# Side-chain substitutions in a minibinder against an ArsR-type protein

A site built from both helices and an extended strand poses two chemical problems: a binder must fit against the helical side chains while also satisfying the hydrogen-bonding groups of an exposed backbone. The HTH arsR-type domain-containing protein from Bacillota presented such a site, with leucines and isoleucines lying close to charged residues.

Target sequence: MLNYEKNAEVLKALAHPIRIKILKELITRGACNVTQIVDILGIPQSTVSQHLSKMKSQKLIMNDRKGLEVYYSAQNKTINSIVEILLDLKILIVSKN

Starting minibinder, 87 residues: NIPLPGEELYIITLETGKEKEIHEVFAKNFVDALLKGLLAMKAFVKAQPDPVFIVNFDIRHGDDVARFLADVTKEGKDTFVAIEVLN

Predicted starting complex, target first:
């Protein structure tokens, strides 16, 4: 069923301005650690970490440990293309719940 | 055209009160079909003359249908779309 909760969770994960901005920056700049993302967005690290955790759980991003730092990247080309369309059309996804 | 290995047929429907487009696409999964549907919606929305309208946007895979309602507002060069997921 196309409206299964799993399919809806991807759209819900994309339905947040901060998460879209994180994805756009990762697509544009490549892999970033949390400190770099905090600096780019100008928001608290705890808020960034919460969004990154959700985005990782929904497989929008991957992480990789490089030394003492964890780096996040946007490597799903289909998700990246969806993000570009959402930004180009100023699309807001609205959940009924 | 024929599907690549692992691709299945999805039917994308885009409809206003005045116009309807049906796109038969091959896609690996729902997320891939959604990308193709959003690309088709971008072109469909751009082609509409009205500044404010609603698009019924459906993605069908066999007996399963994902339905969306897109409220579109055009202001100058900008297009704003609010997409609601329906059941």
């Amino acid at each position: 069923m196309l409206n299964y909760e799993k399919n809806a969770e991807v759209l819900k994960a994309l339905a947040h301005p901060i998460r879209i901005k994180i994805l756009k920056e990762l697509i544009t700049r490549g892999a970033c650690n949390v400190t770099q993302i905090v600096d780019i967005l100008g928001i608290p690290q705890s808020t960034v970490s919460q969004h990154l955790s959700k985005m990782k759980s929904q497989k929008l991003i991957m992480n990789d440990r490089k030394g003492l730092e964890v780096y996040y990247s946007a490597q799903n080309k289909t998700i990246n293309s969806i993000v570009e369309i959402l930004l180009d059309l100023k699309i807001l996804i609205v959940s009924k719940n | 055209n024929i599907p690549l290995p692992g691709e299945e047929l999805y039917i994308i429907t885009l409809e206003t009160g005045k116009e309807k487009e049906i796109h038969e696409v091959f896609a690996k999964n729902f997320v891939d079909a959604l990308l193709k549907g959003l690309l088709a919606m971008k072109a469909f929305v751009k082609a509409q003359p009205d500044p404010v309208f609603i698009v019924n946007f459906d993605i069908r895979h066999g007996d399963d249908v994902a339905r969306f309602l897109a409220d579109v507002t055009k202001e100058g060069k900008d297009t704003f779309v609010a997409i609601e997921v329906l059941n």

Nothing was measured at the bench; all structures and effects on binding were computed predictions. In the starting model, binder helix 1 lay against the target's helices, and binder strand 5 paired with the target strand running from I91 to V94. Each trial altered the working design, meaning the best variant so far, and was compared with it.

## Strand 5 and its adjoining loop

Trial 1 changed I to Y at position 83 in strand 5, where isoleucine had rested against target I91 and made backbone hydrogen bonds with target L92 and V94. The model suggested that the substitution left affinity lower than before, and it was dropped. The variant could not be placed reliably on the target, so its contacts were unknown. A bulky aromatic ring may have been hard to accommodate beside the paired strands.

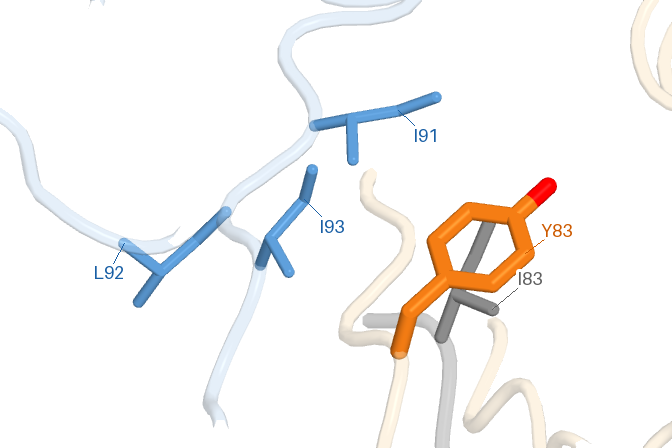
I to Y at binder position 83, with the old side chain in gray, the new one in orange, and target I91, L92 and I93 in blue. Each close-up shows one of several predicted models, with close polar atoms joined by dashes; the text counts only contacts that most of the models share.

Trial 2 changed T to Y at position 79, a strand 5 residue that had only grazed target L89 and K90. The binder bearing this tyrosine was predicted to stick about as well as the working design, and threonine stayed. The ring settled against target L89, but that contact apparently added little.

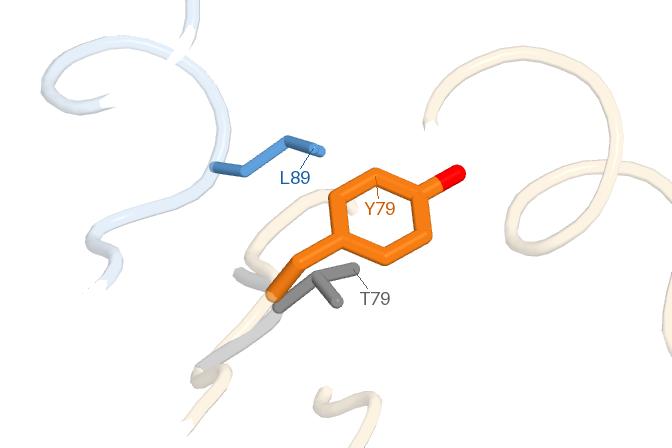
T to Y at binder position 79, beside target L89.

Trial 3 combined A to M at position 82 with E to A at position 84, both in strand 5. The alanine had scarcely reached target L92, while the glutamate had lain against target K96 in a salt bridge. With both substitutions, the modelled binder engaged the target much as before, and neither was kept. Methionine contacted target V94, the new alanine only brushed it, and binder V31 met target T78. A packing gain may have offset the lost salt bridge, although the effects were not separated.

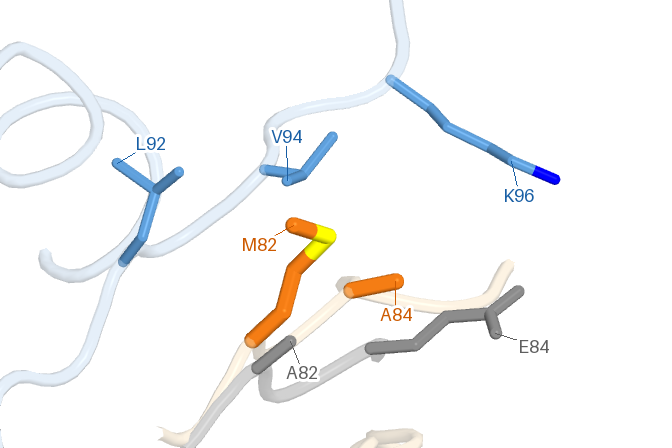
A to M at binder position 82 and E to A at position 84, with target L92, V94 and K96.

Trial 4 changed L to I at position 86, in the loop after strand 5, where leucine had made marginal contact with target K96. Had it been adopted, the working design would have been roughly matched in predicted binding, so leucine remained. Isoleucine made no lasting target contact, while binder V31 again reached target T78. The position seemed too peripheral for branching to matter.

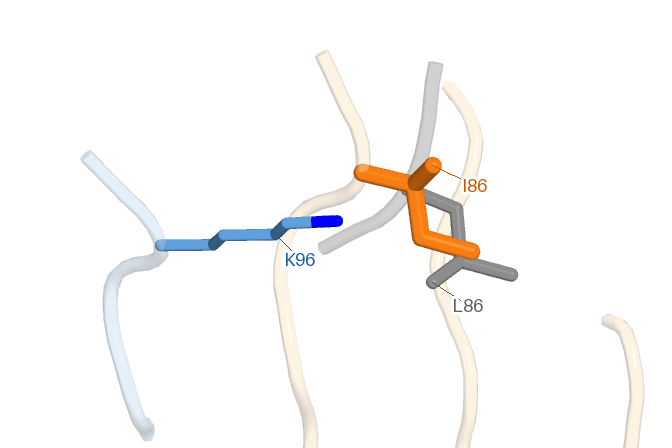
L to I at binder position 86, near target K96.

## The helical face and the strand beside it

Trial 5 paired L to V at position 35 in helix 1 with A to F at position 66 in strand 4. The leucine had nestled among target T78, S81 and I82; the alanine had no consistent target contact. The model put the pair's affinity below that of the working design, and both were discarded. No dependable bound arrangement emerged. Valine may have been too short to fill the leucine's space, or phenylalanine may have crowded the binder's own fold.

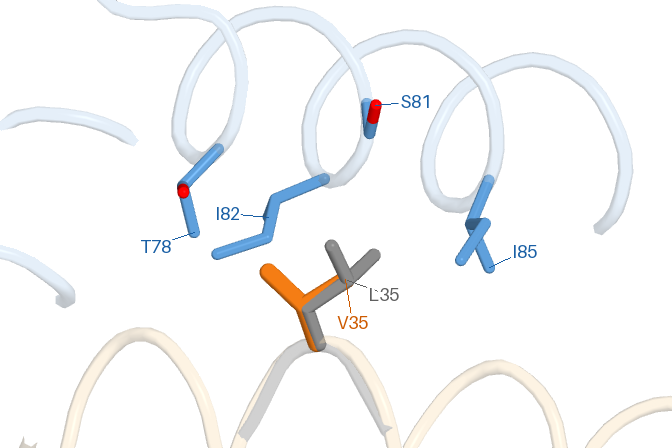
L to V at binder position 35, with the variant overlaid on the earlier design's pose beside target T78, S81, I82 and I85.

Trial 6 changed V to I at position 85 in strand 5, where valine had made a backbone hydrogen bond with target V94. The binder bearing isoleucine was predicted to hold the target better and became the working design. The new side chain contacted target L11 and I93, and binder V31 met target T78. The extra carbon probably helped it bridge nonpolar groups on a target helix and the target strand.

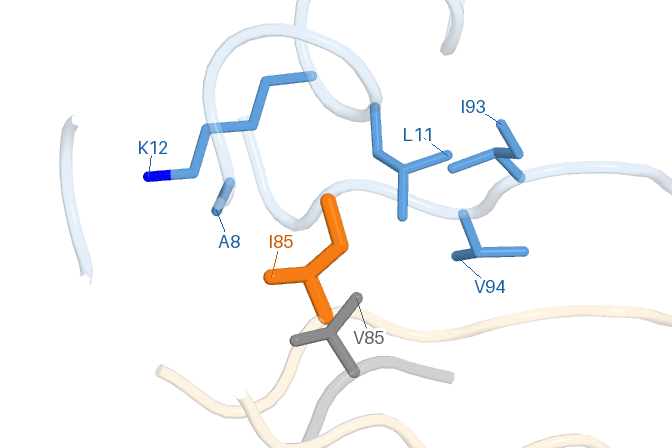
V to I at binder position 85, among target A8, L11, K12, I93 and V94.

Trial 7 changed K to R at position 42 in helix 1 and I to L at position 83. The lysine had formed a salt bridge with target D88 and touched target L89; the isoleucine had contacted target I91 within the strand pairing. So modified, the binder was computed to bind more readily, and both substitutions were carried forward. Each new residue kept its predecessor's partners, so the contacts did not explain the gain or show which substitution supplied it.

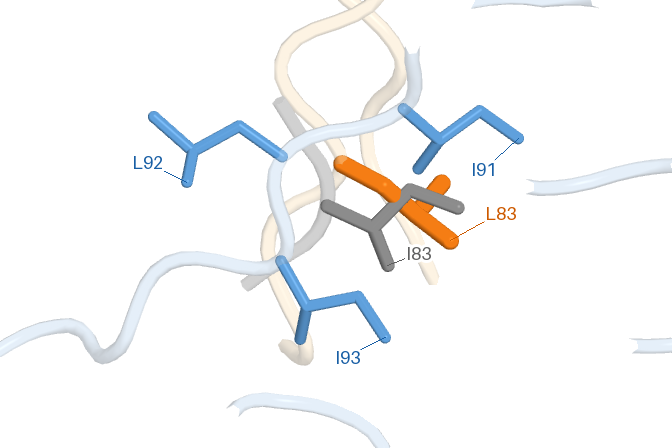
I to L at binder position 83, with target I91, L92 and I93.

Trial 8 changed E to D at position 84, where glutamate had been lying against target K96. If this substitution had gone ahead, the working design would have remained the better predicted binder, so glutamate was retained. Aspartate lost that contact and only skimmed target V94. Because the charge was unchanged, its shorter reach was the likely cause.

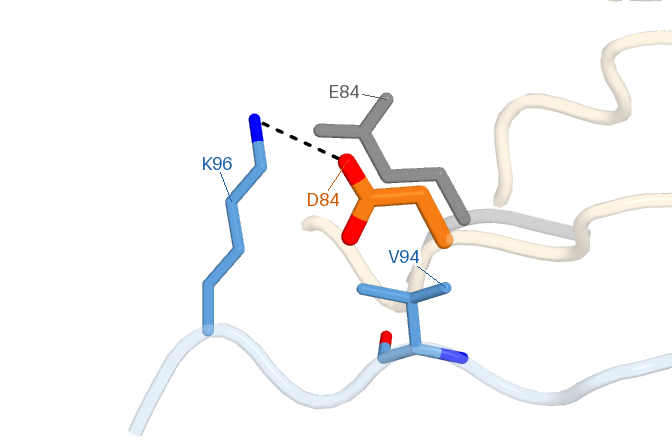
E to D at binder position 84, with target V94 and K96.

Trial 9 changed A to I at position 82, where alanine had hardly touched target L92. The model indicated higher affinity than before, and the substitution joined the working design. Isoleucine leaned on target V94. Binder F30 gained contact with target L11 as binder L34 lost it, and binder I85 reached target S95. Beta-branched residues favor strands, so isoleucine may have steadied strand 5 while covering nonpolar surface.

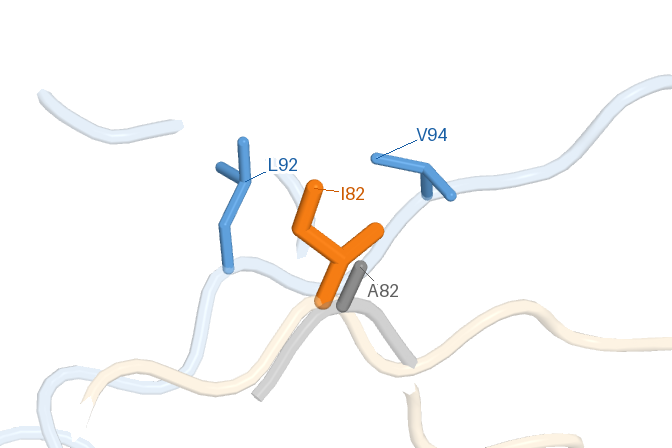
A to I at binder position 82, with target L92 and V94.

## Helix 1 and the sheet

Trial 10 combined L to K at position 39 in helix 1 with D to P at position 78 in strand 5. The leucine had contacted target I85, and the aspartate had formed a salt bridge with target K90. The binder bearing both was expected to stick less well than the working design and was set aside. The binder shifted, with lysine scarcely reaching target I85 and proline touching target K90 without a charge pair. Helix 1 gained contacts with target I85 and L86 through other residues, but losses included the salt bridge between binder K46 and target D88. Either a charge beside nonpolar surface or a proline in the strand could have been responsible.

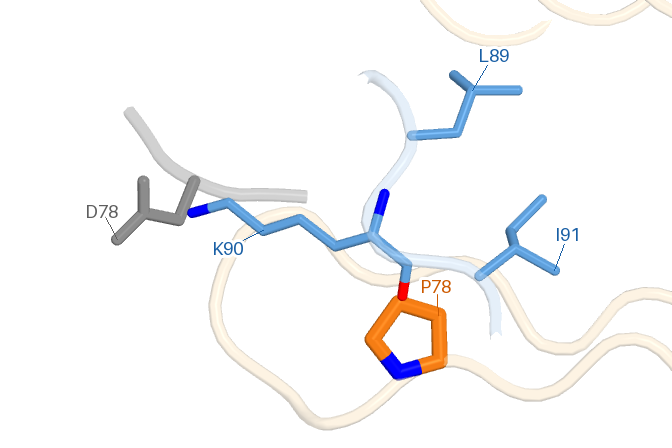
D to P at binder position 78, with the old binder overlaid on the new pose beside target L89, K90 and I91.

Trial 11 changed D to E at position 64 and F to E at position 68, both in strand 4. The aspartate had no regular target partner, whereas the phenylalanine had rested on target L11. With the two glutamates, the binder was predicted to bind far less readily, and neither was kept. Binder E64 touched target Y4, binder E68 made no stable target contact, and the pose moved, adding contacts along helix 1. Replacing a nonpolar partner of target L11 with a carboxylate seemed the likelier cause, though it was not tested alone.

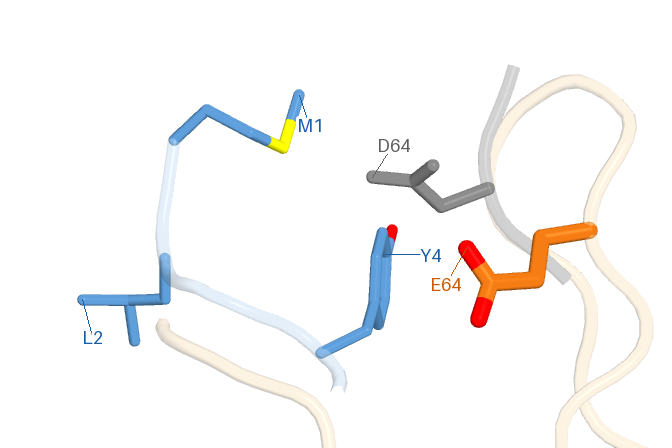
D to E at binder position 64, with target M1, L2 and Y4.

Trial 12 changed L to Y at position 83, where leucine had fitted against target I91 and I93 and hydrogen-bonded through its backbone to target L92 and V94. Had tyrosine gone in, the working design would have been by far the better predicted binder, so leucine stayed. Tyrosine touched only target V94, and the position's backbone bonds disappeared. Binder V81 also lost its backbone bond to target K90, and salt bridges to target D88 and K90 broke. In keeping with trial 1, the ring probably pried the strands apart.

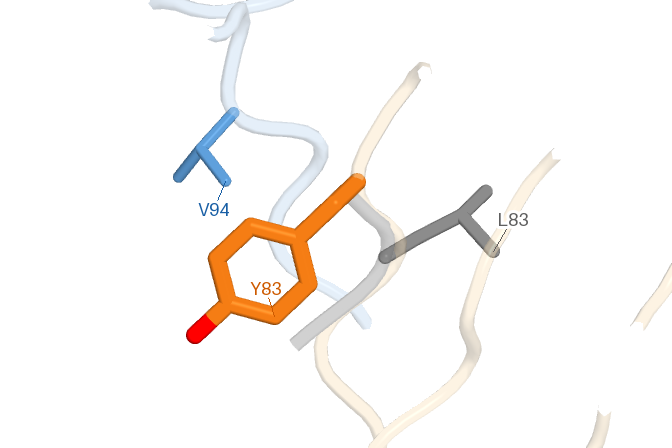
L to Y at binder position 83, with the old binder overlaid on the new pose beside target V94.

Trial 13 changed L to I at position 39, where leucine had contacted target I85. The model left affinity about where it was, and the substitution was not adopted. Isoleucine preserved that contact, although binder V31 lost touch with target V10. Either aliphatic shape appeared adequate here.

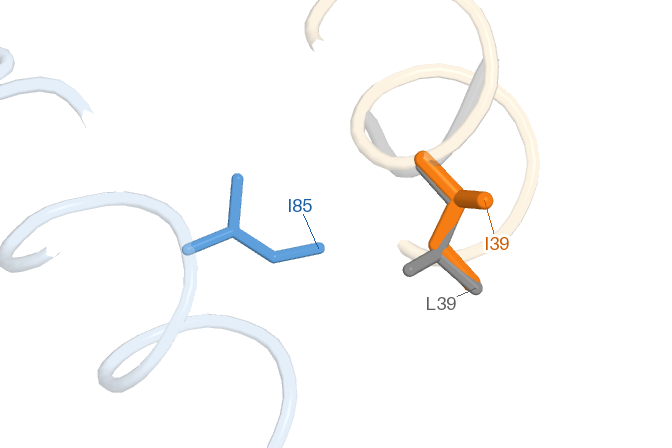
L to I at binder position 39, beside target I85.

Trial 14 changed L to I at position 39, next to target I85, together with D to S at position 64, where aspartate had no persistent target contact. The binder bearing both was predicted to stick about as well as the working design, which was retained. Isoleucine still met target I85, and serine found no steady partner. Binder V31 and K46 lost their respective contacts with target V10 and D88, suggesting that neither contact was essential.

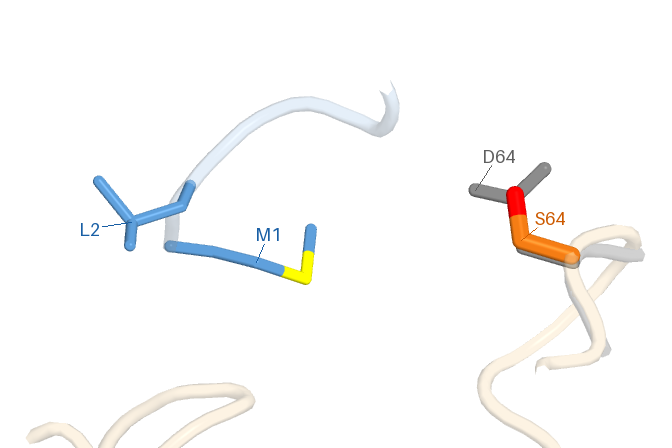
D to S at binder position 64, with target M1 and L2.

Trial 15 combined M to F at position 41 in helix 1 with F to M at position 68. The methionine had just brushed target I91, and the phenylalanine had contacted target L11. After this exchange, the modelled binder took up the target more readily and became the working design. Binder F41 lay against target L89 and I91, while binder M68 kept the contact with target L11. Binder V31, L34 and I85 gained target I79, L11 and K12, respectively, while binder K46 lost its salt bridge and binder I85 left target S95. The ring may have filled spare room while the flexible methionine eased nearby packing, but neither substitution was isolated.

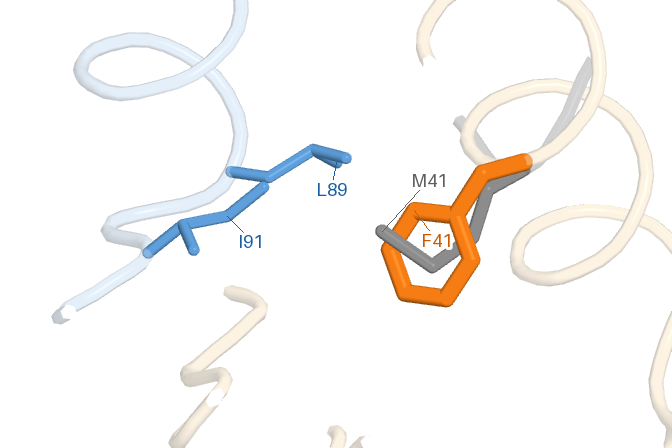
M to F at binder position 41, with target L89 and I91.

Trial 16 changed R to Q at position 42, where arginine had formed a salt bridge with target D88 and touched target L89. Adopting it would have roughly matched the working design's predicted binding, and arginine stayed. Glutamine hydrogen-bonded to target D88 and still touched target L89, suggesting that a neutral donor could stand in for the charge.

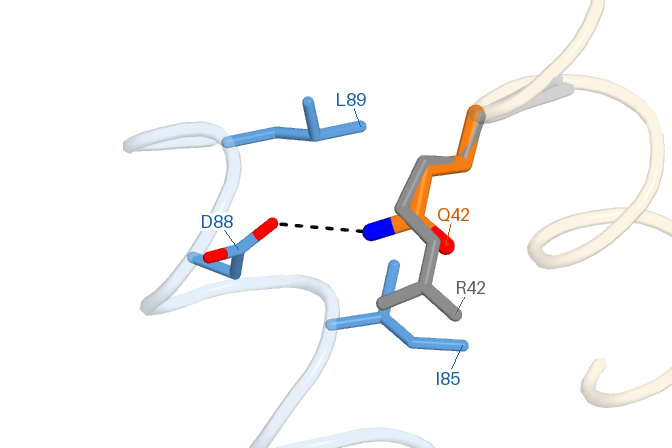
R to Q at binder position 42, with target I85, D88 and L89.

## The whole interface

The best design was the variant from trial 15, which had a confidently modelled interface and was predicted to bind far better than the start. It differed from the start in carrying F41, R42, M68, I82, L83 and I85.

Final sequence: NIPLPGEELYIITLETGKEKEIHEVFAKNFVDALLKGLLAFRAFVKAQPDPVFIVNFDIRHGDDVARMLADVTKEGKDTFVILEILN

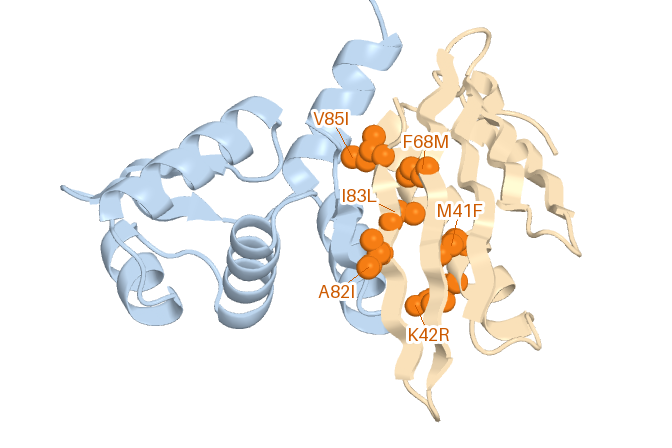
The final complex, with the target in pale blue, the binder in pale orange and the side chains that differ from the start as orange spheres.

The predictions favored an intact pairing between binder strand 5 and the target strand, held by the backbones of binder positions 81, 83 and 85. Aliphatic side chains suited this region: isoleucine at 82 and 85, and leucine or isoleucine at 83. Position 84 fared better with glutamate, long enough to reach target K96, than with aspartate.

Against the target's helices, the favored binder presented nonpolar F30, V31, L34, L35 and L38, with leucine or isoleucine at 39. Phenylalanine at 41 and methionine at 68 were favored as a pair, and position 42 accepted a long hydrogen-bond donor for target D88, charged or neutral.

The predictions argued most clearly against tyrosine at binder position 83. With less certainty, because each came with a second substitution, they also discouraged charge at 39 or 68, a shorter side chain at 35, bulk at 66 and proline at 78.